# Fitting a minibinder to a helix-turn-helix protein

A protein surface that mixes hydrophobic side chains with lysines and arginines poses an awkward problem. Burying the greasy parts is favorable, but taking water away from the charges beside them has a cost. Our target, a helix-turn-helix protein from Saccharopolyspora, offers such a surface.

Target sequence: MAHAGASDVTAAGDSDFVEYLERHLAERGWTVHDFCEHSGLKPSVVFRWRKGYRPDIGNARIMARALGVPLLEVLVKAGRLSPEEAGAEVRILPELDSVPTQVLLREISARVERLESAAPAEAGV

The starting design is a helical minibinder of 66 residues: SEERRRLEALLEATEIEYSLVGENLREELANSSAPASREELRGLIRDAIRDYAEKSAAINRKLAAL

This is the structural model for those sequences.
Amino acid sequence: MAHAGASDVTAAGDSDFVEYLERHLAERGWTVHDFCEHSGLKPSVVFRWRKGYRPDIGNARIMARALGVPLLEVLVKAGRLSPEEAGAEVRILPELDSVPTQVLLREISARVERLESAAPAEAGV
Amino acid sequence: SEERRRLEALLEATEIEYSLVGENLREELANSSAPASREELRGLIRDAIRDYAEKSAAINRKLAAL
């Protein structure tokens, strides 16, 4: 059943995030409780994600660290970044050989921080 | 049997998860003073209780069929 608070169009995007999480837990043989113990996240946070809430950027960062996956990948799955935004560094590098990679990574990190500042507590769990 | 053990482990994991969800949400409710936030938290607690009851009943039906 689609979550009432999610828009009727983005239910598939929210479903993609929970499926992404569950796939990574299954790979590790972890229950949700195991994930919460490894990450420090409360089980009610995961419960909210299942009800259609999007993770906030801080919790996305915690999840990425606990699972050993790229933060940008988590943010795309959570609907916080488009795949184009997450992939811009890679496409830019082949076409702009002189652009320092560290400059591009710094710009992406600054964008993630701006997203976190714009909606730190209200937008997610 | 292997299937019984798997279902018993799943039931235990479900109970642990939802017990903690309930504890977390009730703690948030106790610390919330805004009426809209309190109403949302009550809804989440009710949803958690319902989801736990449904999942545990389904697992117990499978155990009873063994």

Every structure and effect described here is a prediction, with no binding measurements behind it. Each variant makes one mutation in the reference, meaning the best design so far, and is compared with it.

## A13→S

Serine at position 13, in the binder's first helix, ranks worse than the starting alanine. A13 only grazes target T31, and the variant has no reliable modelled pose, so the contacts explain little. Serine's weaker preference for helices may contribute. The reference keeps alanine.

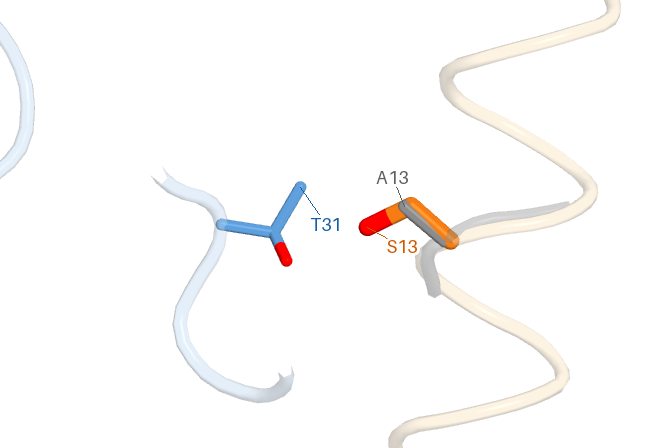
A13→S overlaid on the reference pose near target T31, with the old side chain gray, the new one orange and target residues blue. Dashes in these pictures mark polar contacts in a single prediction; some don't hold up in repeat predictions, and the text doesn't count them.

## L44→F

This mutation in the second helix scores far below the reference. Binder L44 rests against target R48, whose long side chain offers nonpolar surface as well as charge. With phenylalanine, the binder's placement becomes uncertain. A rigid ring may not fit the space that leucine occupies, and L44 stays.

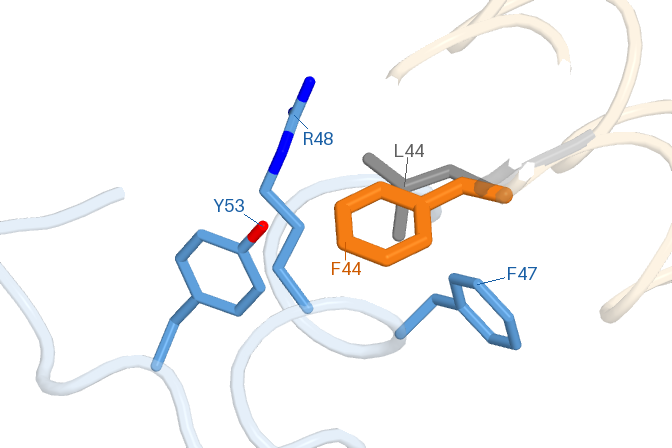
L44→F overlaid on the reference pose, with target F47, R48 and Y53.

## E28→N

Asparagine at this first-helix position is expected to hurt badly. Binder E28 forms a salt bridge with target R48, whereas the variant yields no convincing complex. Asparagine is both neutral and shorter, so it probably gives up the attraction and the reach together. Glutamate is retained.

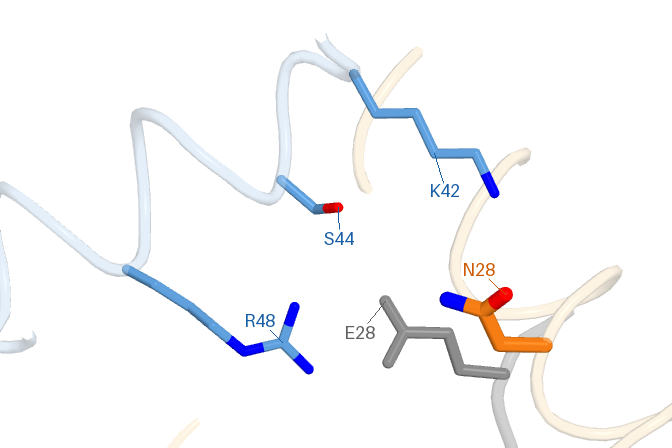
E28→N overlaid on the reference pose, with target K42, S44 and R48.

## D51→S

Replacing this second-helix aspartate with serine is predicted to be very damaging. Binder D51 pairs with the positive charge of target K51, and no dependable pose emerges without it. A hydroxyl can form hydrogen bonds but is likely a poor substitute for the salt bridge. D51 remains.

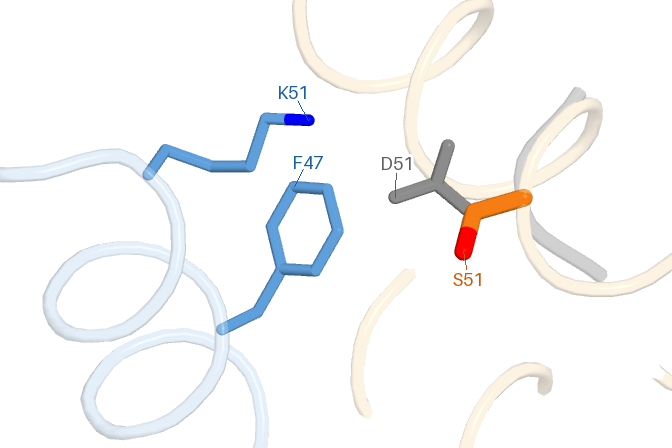
D51→S overlaid on the reference pose, beside target F47 and K51.

## Y18→I

The isoleucine variant ranks far worse and is set aside. From the first helix, binder Y18 lies against target F47, an aromatic pairing. Isoleucine is hydrophobic but lacks a broad, flat face, which may be why its binding mode is left unresolved.

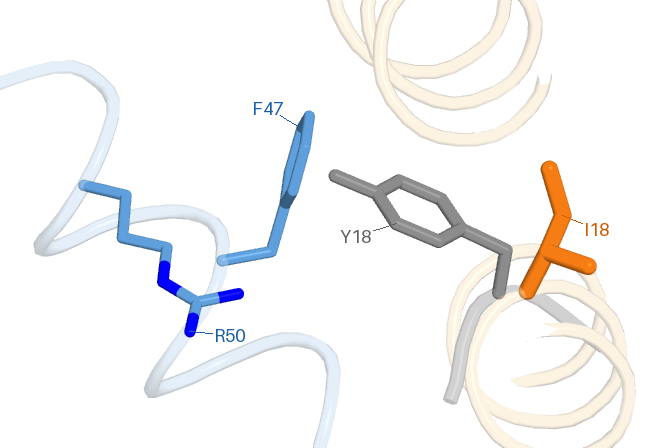
Y18→I with target F47 and R50.

## I16→K

Lysine at position 16 is expected to enhance affinity. The original isoleucine, on the first helix, leans on target H33. Lysine preserves that packing and adds a hydrogen bond to the histidine. A flexible hydrocarbon stem with a polar tip plausibly suits this polar ring better than a purely greasy group does. K16 joins the reference.

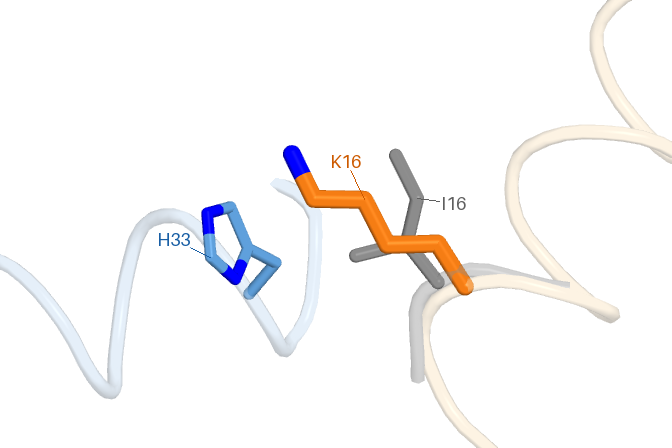
I16→K beside target H33.

## E17→F

Next door, phenylalanine scores above the new reference. Binder E17 touches target V32 and makes a salt bridge with target R50. F17 gives up the bridge but spreads across target V32, H33, C36, P43 and F47, suggesting that covering this largely nonpolar patch is worth more than the charge pair.

Other contacts shift too. Binder A13 settles against target T31, and binder L44 against target F47. Binder N24 gains a hydrogen bond to target S44 and leaves target K42, while binder E28 loses its hydrogen bond to that serine. F17 is carried forward with K16.

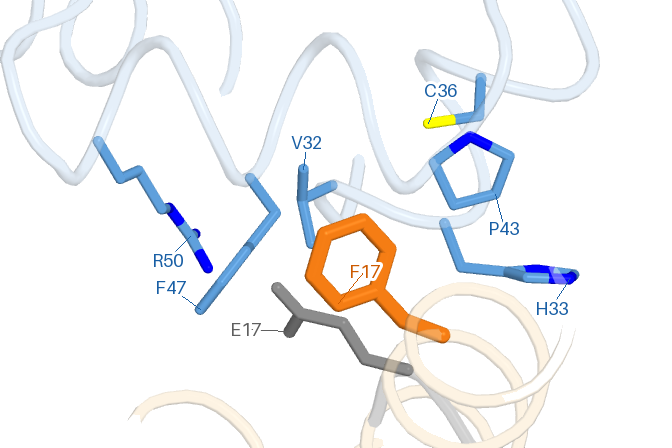
E17→F among target V32, H33, C36, P43, F47 and R50.

## E40→Q

Swapping this acid for its amide is expected to reduce affinity sharply. Binder E40, on the second helix, hydrogen-bonds to target Y53. Glutamine could do so in principle, yet the variant cannot be placed with confidence. The charged carboxylate may be a better acceptor, or may suit the generally basic site. E40 stays.

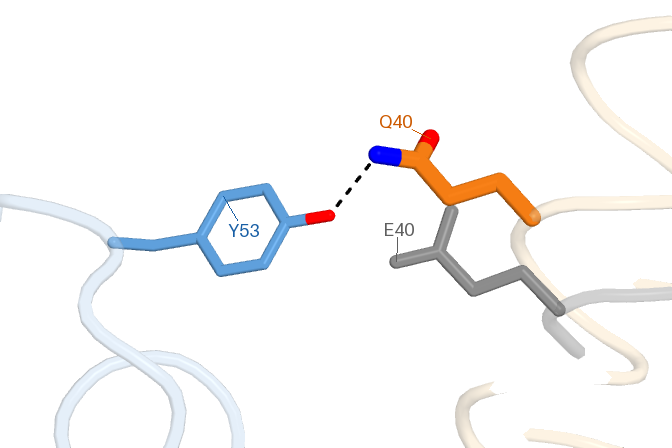
E40→Q beside target Y53.

## F17→A

Trimming the new phenylalanine to alanine ranks far worse. The ring's coverage of target V32, H33, C36, P43 and F47 is beyond the reach of a methyl group, and no clear pose results. Alanine presumably fails because it offers neither that packing nor the earlier glutamate's salt bridge. The reference keeps F17.

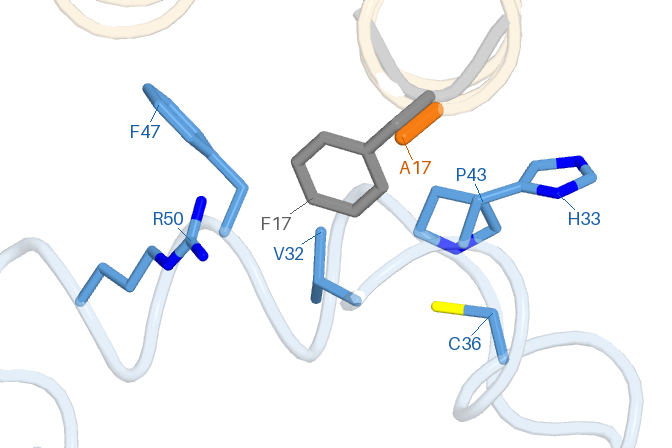
F17→A overlaid on the reference pose, with target V32, H33, C36, P43, F47 and R50.

## K55→E

Reversing this charge on the second helix is predicted to be highly advantageous. Binder K55 sits close to target R50, positive against positive, whereas E55 forms a salt bridge with it. Binder L25 and L44 lose contact with target F47, but turning repulsion into attraction appears to outweigh that. The target arginine also regains an acidic partner, which it lost with E17→F. The reference now carries K16, F17 and E55.

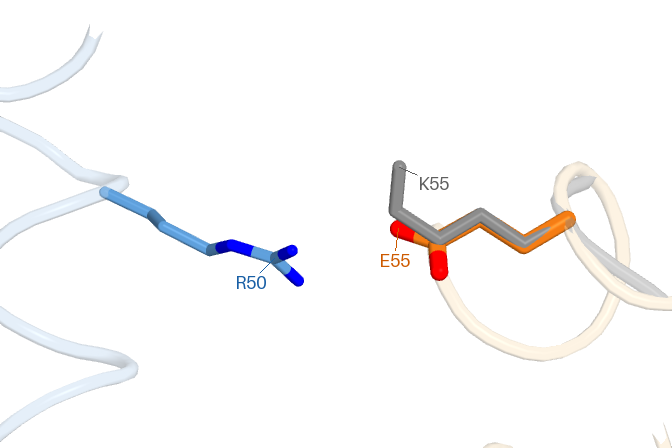
K55→E beside target R50, with the previous binder overlaid on the new pose.

## E55→G

Glycine at the same position scores far below glutamate. The salt bridge to target R50 disappears, and G55 makes no lasting contact with the target. Binder L25 and L44 return to target F47 without rescuing the design. This suggests that the bridge itself matters, beyond the removal of lysine, although glycine may also destabilize the helix. E55 is retained.

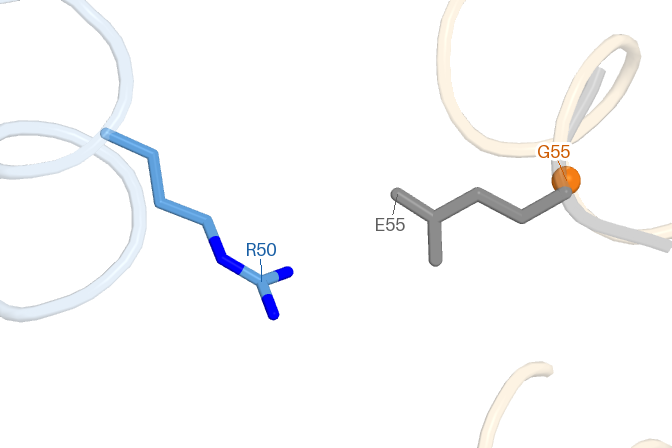
E55→G beside target R50.

## V21→Y

Tyrosine here is expected to hurt severely. Binder V21, a helical turn beyond F17, nestles against target P43 and F47. The variant has no trustworthy bound arrangement, probably because the much larger side chain crowds a spot that valine already fills. Valine stays.

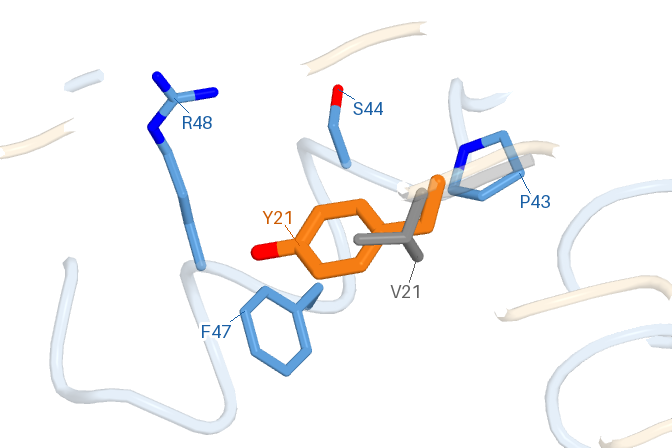
V21→Y overlaid on the reference pose, with target P43, S44, F47 and R48.

## R50→Q

Changing the binder's own R50, on the second helix, is predicted to be tolerated, with essentially no change in rank. This arginine lies near the similarly charged target K51, while glutamine has no persistent target partner. Perhaps the repulsion is weak, and unlike K55→E, this mutation creates no salt bridge. The reference is unchanged.

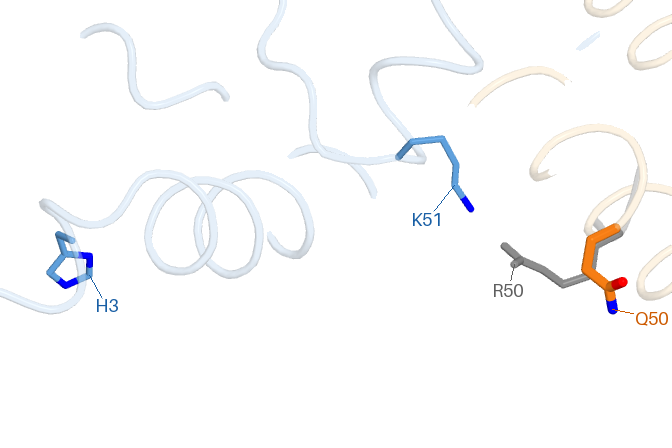
Binder R50→Q with target H3 and K51.

## Y18→L

Leucine ranks far worse than tyrosine. In the current reference, binder Y18 both contacts target F47 and hydrogen-bonds to target R50, while the variant's pose is uncertain. Leucine favors helices, yet it fares as poorly as isoleucine. That points to the ring, its hydroxyl or both as the missing feature, and Y18 is kept.

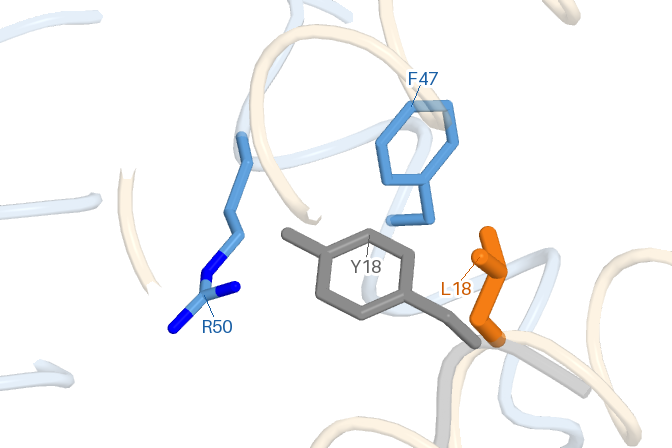
Y18→L overlaid on the reference pose, with target F47 and R50.

## N24→Y

A large reduction in affinity is expected from this first-helix mutation. Binder N24 sits against target S44 and hydrogen-bonds to its backbone and side chain. Tyrosine leaves the complex poorly defined. Hydrogen bonds depend on distance and direction, and a long aromatic group is unlikely to reproduce the geometry of a compact amide. N24 remains.

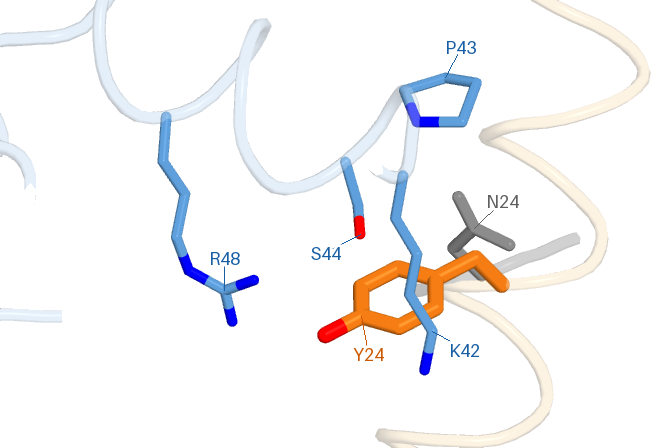
N24→Y overlaid on the reference pose, with target K42, P43, S44 and R48.

## L20→M

Methionine scores about level with leucine at this first-helix position. Either side chain rests on target P43, so the proline ring seems to accept some variety in a medium-sized hydrophobic neighbor. With no clear gain, the reference keeps L20.

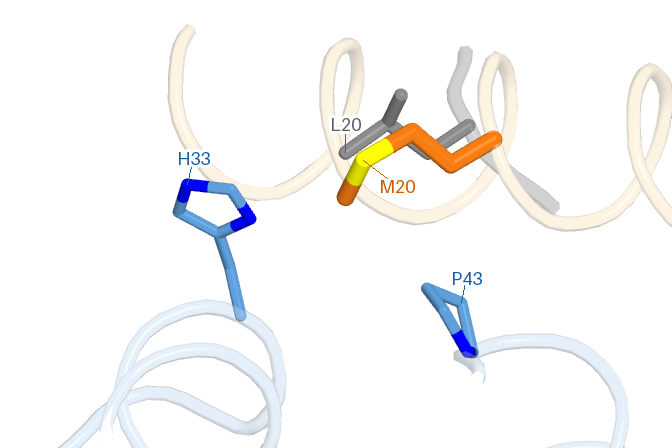
L20→M with target H33 and P43.

## L41→W

Tryptophan at this second-helix position is predicted to be strongly damaging. Binder L41 only brushes target R48, whereas W41 packs against it, and binder L25 gains contact with target F47. However, binder E28 loses its salt bridge to target R48. The added packing apparently displaces something more valuable, a reading consistent with E28→N. Leucine is retained.

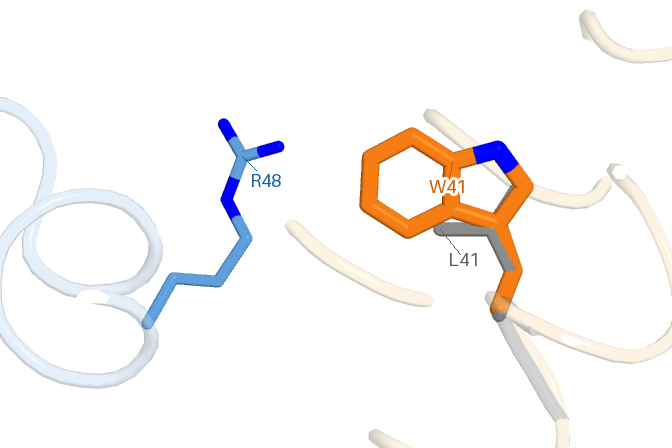
L41→W beside target R48, with the previous binder overlaid on the new pose.

## F17→A with E55 present

Alanine at position 17 again ranks far worse. In this reference, binder F17 covers target V32, C36, P43 and F47, and removing the ring once more leaves no credible pose. The salt bridge from binder E55 seems unable to compensate for that hydrophobic packing, so F17 stays.

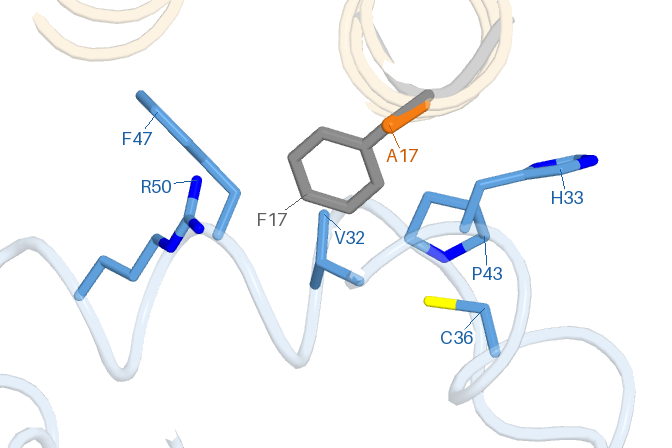
F17→A overlaid on the reference pose, among target V32, H33, C36, P43, F47 and R50.

## The design with I16→K, E17→F and K55→E

The best design carries these three mutations. It ranks far better than the start, and its interface is predicted with confidence.

Final sequence: SEERRRLEALLEATEKFYSLVGENLREELANSSAPASREELRGLIRDAIRDYAEESAAINRKLAAL

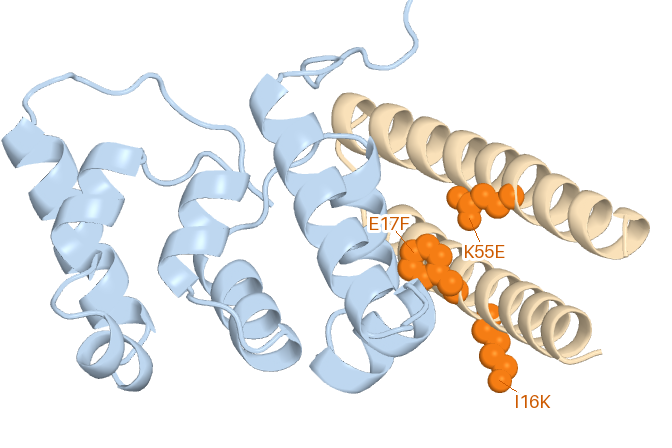
The final complex, with the target pale blue, the binder pale orange and side chains that differ from the start as orange spheres.

## What this target wants from a binder

The predictions favor a closely fitted hydrophobic center on the binder's first helix. Phenylalanine at 17 covers the patch around target V32, C36, P43 and F47, with a compact valine at 21 alongside. Tyrosine at 18 engages target F47 and R50, and position 20 accepts leucine or methionine. Flanking these, lysine at 16 suits target H33, and a small amide at 24 hydrogen-bonds to target S44.

Around that center, the predictions favor acidic side chains: binder E28 for target R48, binder D51 for target K51, binder E55 for target R50 and binder E40 for target Y53.

They argue against replacing those acids with neutral residues, placing a positive charge at 55, stripping the rings from 17 or 18, or putting serine at 13. Large aromatics at binder positions 21, 24, 41 and 44 are also expected to hurt. Extra bulk appears to pay at 17, where there is nonpolar target surface left to cover.